# Editing a nanobody against 5-formyltetrahydrofolate cyclo-ligase

The target is *Brevibacterium* 5-formyltetrahydrofolate cyclo-ligase: MNTGEAVPKAQLRADVRARRASHLEAPDTARRTAQDALTAQVSALVDARQPAVVVGYASLPGEPSLDTALERLIDARVPVLLPTTRKGEPLLLGQVTGPLDELPRGTWDIREPHYPLTTPEALADSPAHGTFLVLVPGLAYDAHGVRLGNGGGFYDRTFGPQGLLADTRHAALRARLEFVGVCWDAERTGTLPRADWDLAVGSVLTETGLHTVSSTT

The starting nanobody binder, numbered sequentially along its chain: QVQLQESGGGLVQAGGSLRLSCTYSGQTFDIYAMGWFRQAPGKERETVATILRKNGRTQYADAVKGRFTISRDNAKDTVYLEMNSLKPEDTAVYYCASAYLGGGIPAFENWGQGTQVTVSS

Predicted structure:
Amino acid sequence: MNTGEAVPKAQLRADVRARRASHLEAPDTARRTAQDALTAQVSALVDARQPAVVVGYASLPGEPSLDTALERLIDARVPVLLPTTRKGEPLLLGQVTGPLDELPRGTWDIREPHYPLTTPEALADSPAHGTFLVLVPGLAYDAHGVRLGNGGGFYDRTFGPQGLLADTRHAALRARLEFVGVCWDAERTGTLPRADWDLAVGSVLTETGLHTVSSTT
Amino acid sequence: QVQLQESGGGLVQAGGSLRLSCTYSGQTFDIYAMGWFRQAPGKERETVATILRKNGRTQYADAVKGRFTISRDNAKDTVYLEMNSLKPEDTAVYYCASAYLGGGIPAFENWGQGTQVTVSS
């Protein structure tokens, strides 16, 4: 049996990272066009969902950027939360209200909220109606919503089936969560291996639109 | 994938100095950060120092601040750890590691084989 048909996660991460990094070395009109399209897709998704809050991410170089879309949401008074990390712990979340480039930077030079709370606290502070729309970064997603991340486990420890929000004390908050993975369209891939603790998403947003995951069979 | 090769370890007396080198080769343009870690016998591996590729921002463990300096030479694809005022408690295997962009929060996932540093009293 040829294991090459099931590419190891490490090789897949390397391939995606190399492609993403190559667009940073020189101006790339196609990448800028894709980025503008992604910004429009995020705005359209939020308009369609009317969420109580958007949980975004402060993009690193090479990631599909949410910056413009999130700043538009902030200007429109949509609550936006960003994560910050403590090693080995679930994510903390904090609301952001101004330009993302003015935020403090943490250990990885990731822009972070000023006043992070635990995830249950931050979500409980949100408006009473609407979903919590969580935009989840990933290197790749398969057709079943399985995510290939960097391996740090923060989203899994927070939102995964055995994570912080899986506790029955948080059932009301958990019921409002909607997970949408974000990647470039070319990063939608064939079947990925999944551990029981891994967060899976219900749909994937790319520059080409929203792609609802297939039902498991 | 990047291959990492540490060198420069050895035996040194307390108060002495060493310079560790980590040469990296292969696909390097997607490296976000480099770091030095150490593991003493019977202890968990711990962070010593890190350096980000983009802006050169460094971070140090409290135990080594003011004594150790991480630096990078882009022309040689090499990261250094200058270790001064060495103490017996600095005795460990020292590892170089790399972290990558692009999949959410970065993690150090690619490791060298390690180099032994022994500080005698």

All structures and outcomes here are computed predictions, not laboratory measurements.

## Step 1: Serine in place of Asp30, valine in place of Met34, isoleucine in place of Pro106

In the binder's CDR1, Asp30 rests against target Arg17, while Met34 makes no lasting target contact. Pro106, in CDR3, meets target Leu60 and Trp108. Set against the starting design, the variant is predicted to bind better, and it becomes the baseline.

Ser30 only grazes Arg17, Val34 still lacks a steady partner, and Ile106 keeps Trp108 but leaves Leu60. Binder Gln27 gains a hydrogen bond to the backbone of target Ala14. Isoleucine may suit Trp108's nonpolar ring, but no single edit can take the credit.

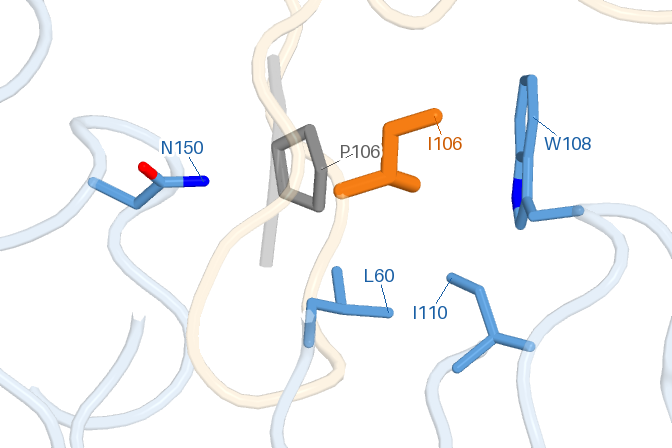
Isoleucine (orange) in place of Pro106 (gray), with target Leu60, Trp108, Ile110 and Asn150 in blue. These views use one predicted model apiece and draw its polar contacts as dashes; only those that persist from model to model count as bonds in the text.

## Step 2: Tryptophan in place of Phe29

Binder Phe29, in CDR1, lies along a target helix at Arg17, Ala18 and Ala21. With tryptophan, the binder ends up with worse predicted binding, so phenylalanine stays.

The larger ring touches the same residues, and the contacts do not explain the loss.

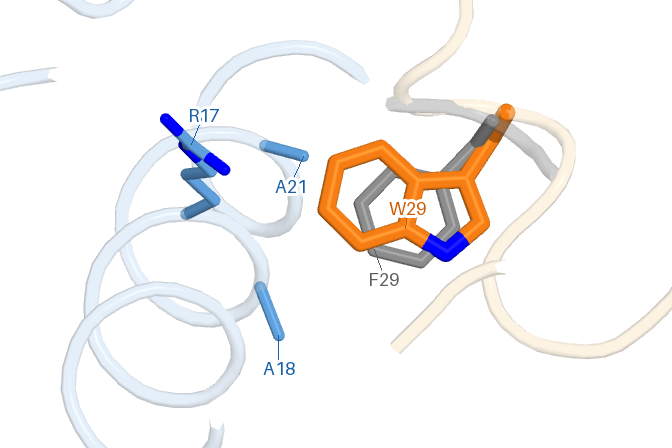
Tryptophan in place of Phe29, beside target Arg17, Ala18 and Ala21.

## Step 3: Threonine in place of Gly102

Binder Gly102, in CDR3, only brushes target Leu60, Glu63 and Asn150. Threonine leaves the binder's predicted hold tighter than the baseline's and is carried forward.

Thr102 hydrogen-bonds to target Arg17 and nestles against Gly138, Leu139 and Asn150. Glycine has no side chain, so the gain probably comes from filling unused space, perhaps helped by the hydrogen bond.

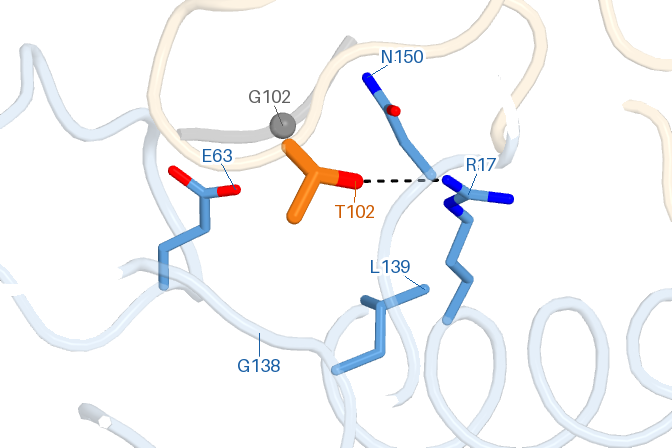
Threonine in place of Gly102, among target Arg17, Glu63, Gly138, Leu139 and Asn150.

## Step 4: Leucine in place of Ala33, leucine in place of Thr50, tyrosine in place of Gln59

Binder Ala33 (CDR1) and Thr50 (CDR2) both touch target Trp108, and binder Gln59 (CDR2) meets target Thr107. The takeaway for these edits: predicted binding deteriorates sharply, and none is kept.

Both leucines still reach Trp108, but binder Leu52 loses it, and Tyr59 has no steady target contact. Extra bulk may disturb the fit around the tryptophan, although the edits cannot be judged separately.

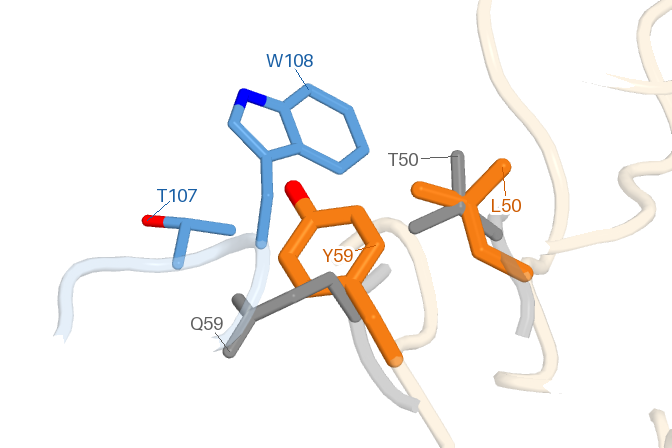
Tyrosine in place of Gln59 and leucine in place of Thr50, near target Thr107 and Trp108.

## Step 5: Phenylalanine in place of Leu52

Binder Leu52, in CDR2, sits against target Trp108. The phenylalanine variant is set against the baseline, and its computed binding is far inferior. Leucine stays.

Phe52 still touches Trp108, but binder Phe29 loses target Arg17 and Ala18. One reading is that the larger, rigid ring fits only by shifting the binder.

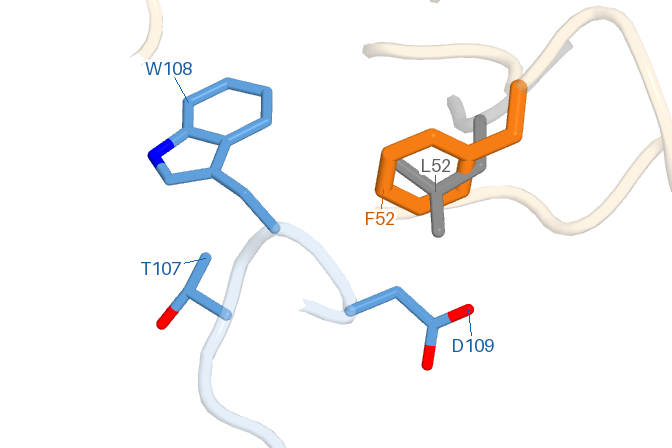
Phenylalanine in place of Leu52, beside target Thr107, Trp108 and Asp109.

## Step 6: Tyrosine in place of Leu52, serine in place of Thr102, tyrosine in place of Gly104

Binder Leu52 touches target Trp108, binder Thr102 hydrogen-bonds to target Arg17, and binder Gly104 shares a backbone hydrogen bond with target Ala58. With these edits, the binder is expected to end up binding far worse, so the baseline stands.

The variant cannot be placed reliably on the target, leaving its contacts unknown. Either tyrosine might cause crowding, and serine gives up a methyl group, but the cause is unresolved.

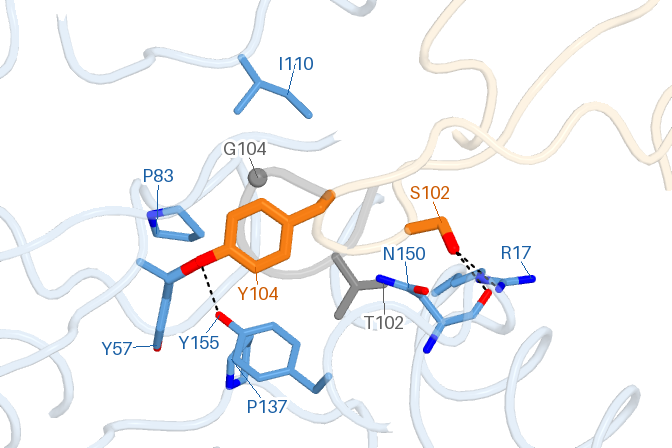
Tyrosine in place of Gly104 and serine in place of Thr102, with target residues including Arg17, Tyr57, Asn150 and Tyr155.

## Step 7: Tyrosine in place of Leu101

Binder Leu101, in CDR3, contacts target Leu60 and Ile110. Tyrosine leaves the modelled hold on the target tighter and joins the baseline.

Tyr101 keeps target Leu60, adds Glu63 and hydrogen-bonds to the backbone of Pro61. Binder Tyr32 and Ile106 take over the contact with target Ile110. Tyrosine probably helps by combining nonpolar packing with a polar link.

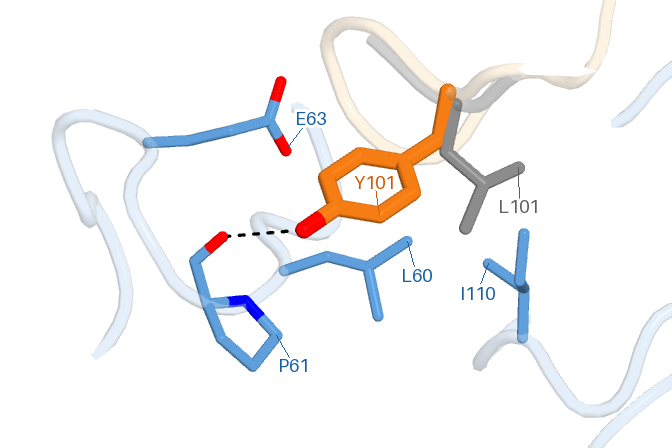
Tyrosine in place of Leu101, among target Leu60, Pro61, Glu63 and Ile110.

## Step 8: Methionine in place of Thr102

Binder Thr102 now lies against target Pro137, Gly138, Leu139 and Asn150, still hydrogen-bonded to Arg17. The takeaway for methionine: predicted binding holds about steady, and threonine is retained.

Met102 loses the hydrogen bond but keeps the packing and adds target Gly149. Filling this space may matter more than the bond, or extra packing may offset its loss.

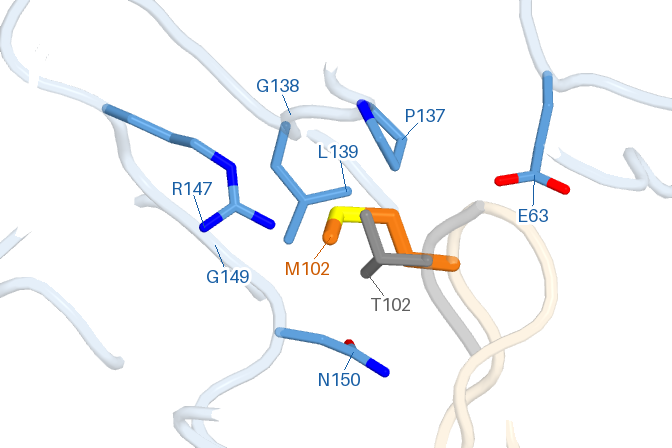
Methionine in place of Thr102, with target residues including Pro137, Gly138, Leu139, Gly149 and Asn150.

## Step 9: Histidine in place of Leu52

Binder Leu52 offers target Trp108 a branched, nonpolar surface. Compared with the baseline, the histidine variant shows far inferior predicted binding and is dropped.

His52 keeps that contact, but binder Arg57 loses its hydrogen bond to the backbone of target Gly106. Since polar histidine and nonpolar phenylalanine both fare badly, their flat ring shape is a plausible common cause.

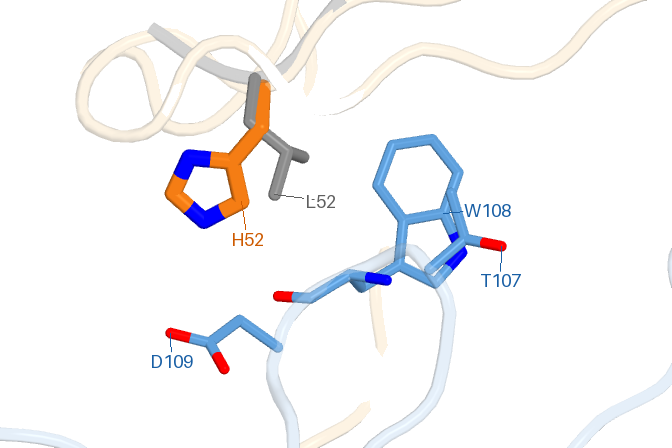
Histidine in place of Leu52, beside target Thr107, Trp108 and Asp109.

## Step 10: Threonine in place of Asn55, aspartate in place of Tyr100, phenylalanine in place of Tyr101

Binder Asn55 (CDR2) hydrogen-bonds to target Asp109. In CDR3, Tyr100 leans on target Arg17, and Tyr101 bonds to target Pro61. With all three edits, the binder ends up with much worse computed binding, and the baseline is unchanged.

No dependable binding arrangement emerges. Lost hydrogen bonds at binder positions 55 and 101 could contribute, as could removing the ring beside Arg17.

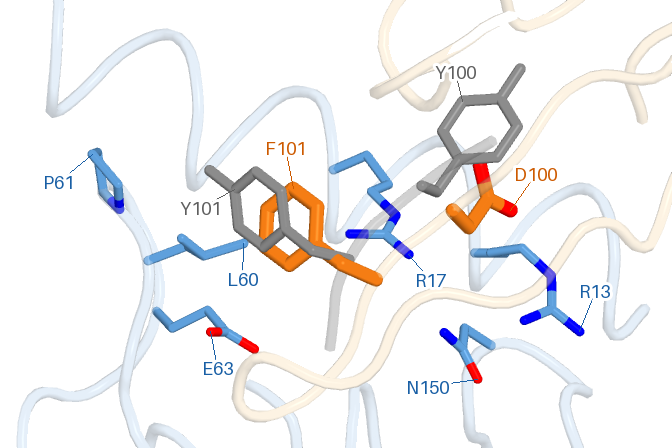
Phenylalanine in place of Tyr101 and aspartate in place of Tyr100, with target residues including Arg17, Leu60, Pro61 and Glu63.

## Step 11: Tryptophan in place of Ile106

Binder Ile106 fits against target Trp108 and Ile110. Tryptophan leaves the predicted hold far looser, so isoleucine remains.

The modelled complex is too uncertain to show contacts. Proline and isoleucine are both accommodated here, which suggests that the double ring is too large.

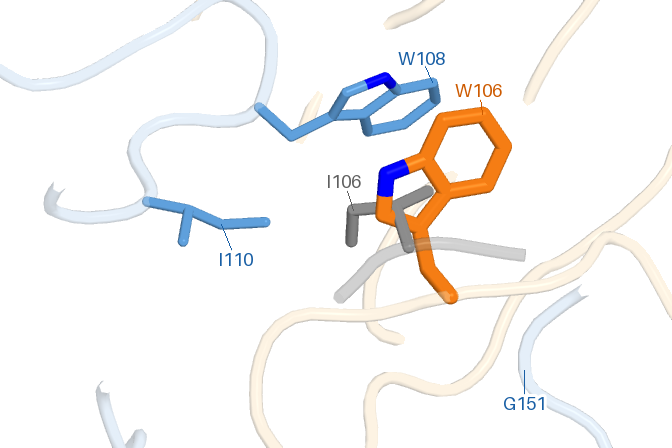
Tryptophan in place of Ile106, near target Trp108, Ile110 and Gly151.

## Step 12: Phenylalanine in place of Ile105

Binder Ile105, in CDR3, touches target Thr85, Phe154 and Tyr155, while its backbone hydrogen-bonds to target Asn150. The takeaway for phenylalanine: predicted binding deteriorates, and the edit is discarded.

Phe105 additionally reaches target Pro83 and Leu91 but loses the backbone bond. Binder Tyr101 also switches its hydrogen bond from target Pro61 to Ala58. The ring may displace the loop, costing more than its added contacts return.

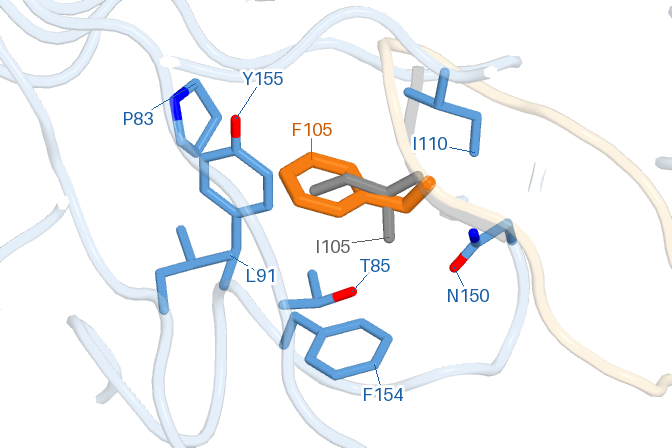
Phenylalanine in place of Ile105, with target residues including Pro83, Thr85, Leu91, Phe154 and Tyr155.

## Step 13: Tyrosine in place of Arg57, tyrosine in place of Gln59, phenylalanine in place of Tyr101

Binder Arg57 (CDR2) forms a salt bridge with target Asp109. Binder Arg57, Gln59 and Tyr101 also hydrogen-bond to the target backbone at Gly106, Thr107 and Pro61, respectively. Set against the baseline, this variant has far inferior predicted binding and is not kept.

Its position on the target is uncertain. Disturbing several polar links together is a likely cause, though each edit's share is unknown.

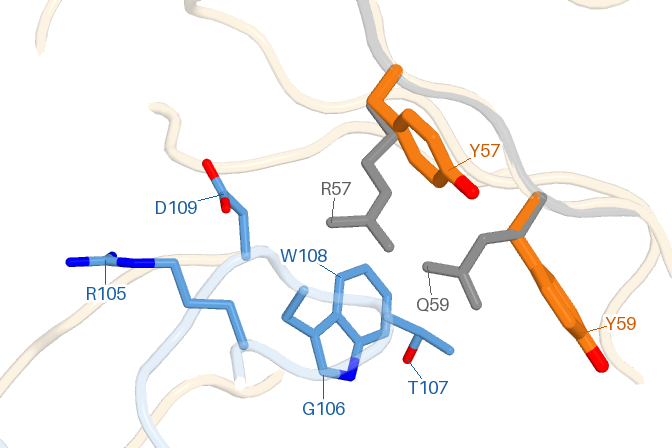
Tyrosines in place of Arg57 and Gln59, laid onto the baseline's pose beside target Arg105 through Asp109.

## Step 14: Tyrosine in place of Arg57

This edit changes only binder Arg57, the partner of target Gly106 and Asp109. With tyrosine, the binder is predicted to end up binding far worse, so arginine stays.

Tyr57 merely skims target Thr107, and both the salt bridge and the hydrogen bond disappear. A neutral ring apparently cannot replace arginine's long, charged side chain. This edit alone could account for much of the loss in step 13.

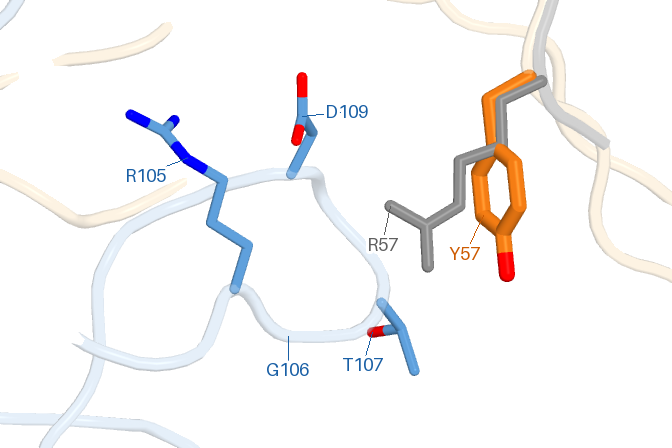
Tyrosine in place of Arg57, near target Arg105, Gly106, Thr107 and Asp109.

## Step 15: Tyrosine in place of Phe29, isoleucine in place of Tyr100, aspartate in place of Tyr101

Binder Phe29 covers target Ala18 and Ala21. In CDR3, Tyr100 meets target Arg17, and Tyr101 engages target Leu60, Pro61 and Glu63. These edits leave the computed hold much looser, and none is carried forward.

No trustworthy pose is found. Aspartate might be repelled by Glu63, and CDR3 loses two aromatic rings, but neither effect is isolated.

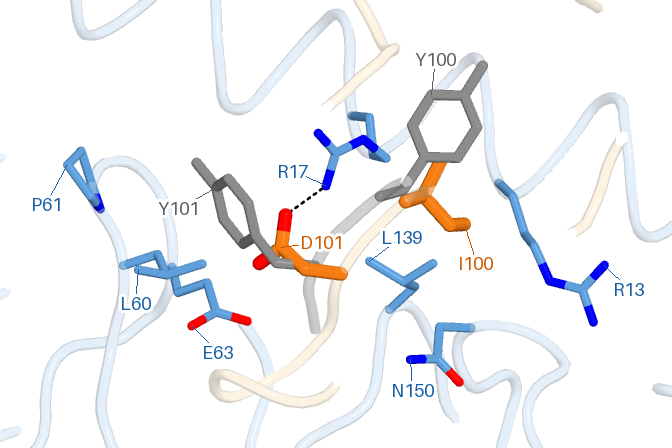
Aspartate in place of Tyr101 and isoleucine in place of Tyr100, with target residues including Arg17, Leu60, Pro61 and Glu63.

## Step 16: Asparagine in place of Gln59

Binder Gln59 touches target Thr107 and hydrogen-bonds to its backbone. The takeaway for asparagine: predicted binding holds roughly steady, and the baseline keeps glutamine.

The shorter amide retains the contact without the hydrogen bond, suggesting that this bond contributes little.

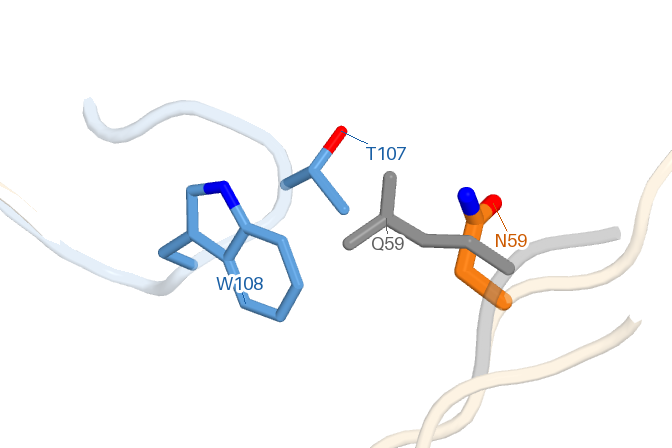
Asparagine in place of Gln59, beside target Thr107 and Trp108.

## The final design and what the target wants

The best design overall comes from step 7: QVQLQESGGGLVQAGGSLRLSCTYSGQTFSIYAVGWFRQAPGKERETVATILRKNGRTQYADAVKGRFTISRDNAKDTVYLEMNSLKPEDTAVYYCASAYYTGGIIAFENWGQGTQVTVSS

It carries Ser30, Val34, Tyr101, Thr102 and Ile106. Its interface is modelled with confidence, and its predicted binding is far better than the starting design's.

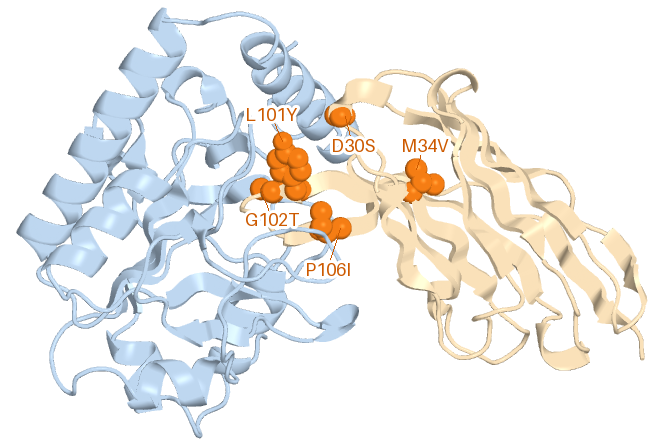
The final complex, with the target pale blue, the binder pale orange and the side chains that differ from the start as orange spheres.

In the binder's CDR3, the predictions favor tyrosine at 101, packing against target Leu60 and bonding to the backbone nearby, and a space-filling side chain at 102, either threonine or methionine. They prefer isoleucine to phenylalanine at 105, facing target Phe154 and Tyr155, and to tryptophan at 106, facing target Trp108 and Ile110. Binder Gly103 and Gly104 supply backbone hydrogen bonds, while binder Tyr100 and Glu109 engage target Arg17, though none of these four is tested alone.

In CDR2, the predictions favor leucine at 52 against target Trp108 and arginine at 57 paired with target Asp109. Either amide serves at 59. In CDR1, phenylalanine at 29 suits the target helix better than tryptophan does.

The predictions argue against rings at binder position 52, trading Arg57's charge for a neutral ring, and enlarging positions 33 and 50 together. Added bulk appears to help where it fills a gap or reaches a polar partner, and to hurt where the fit is already close.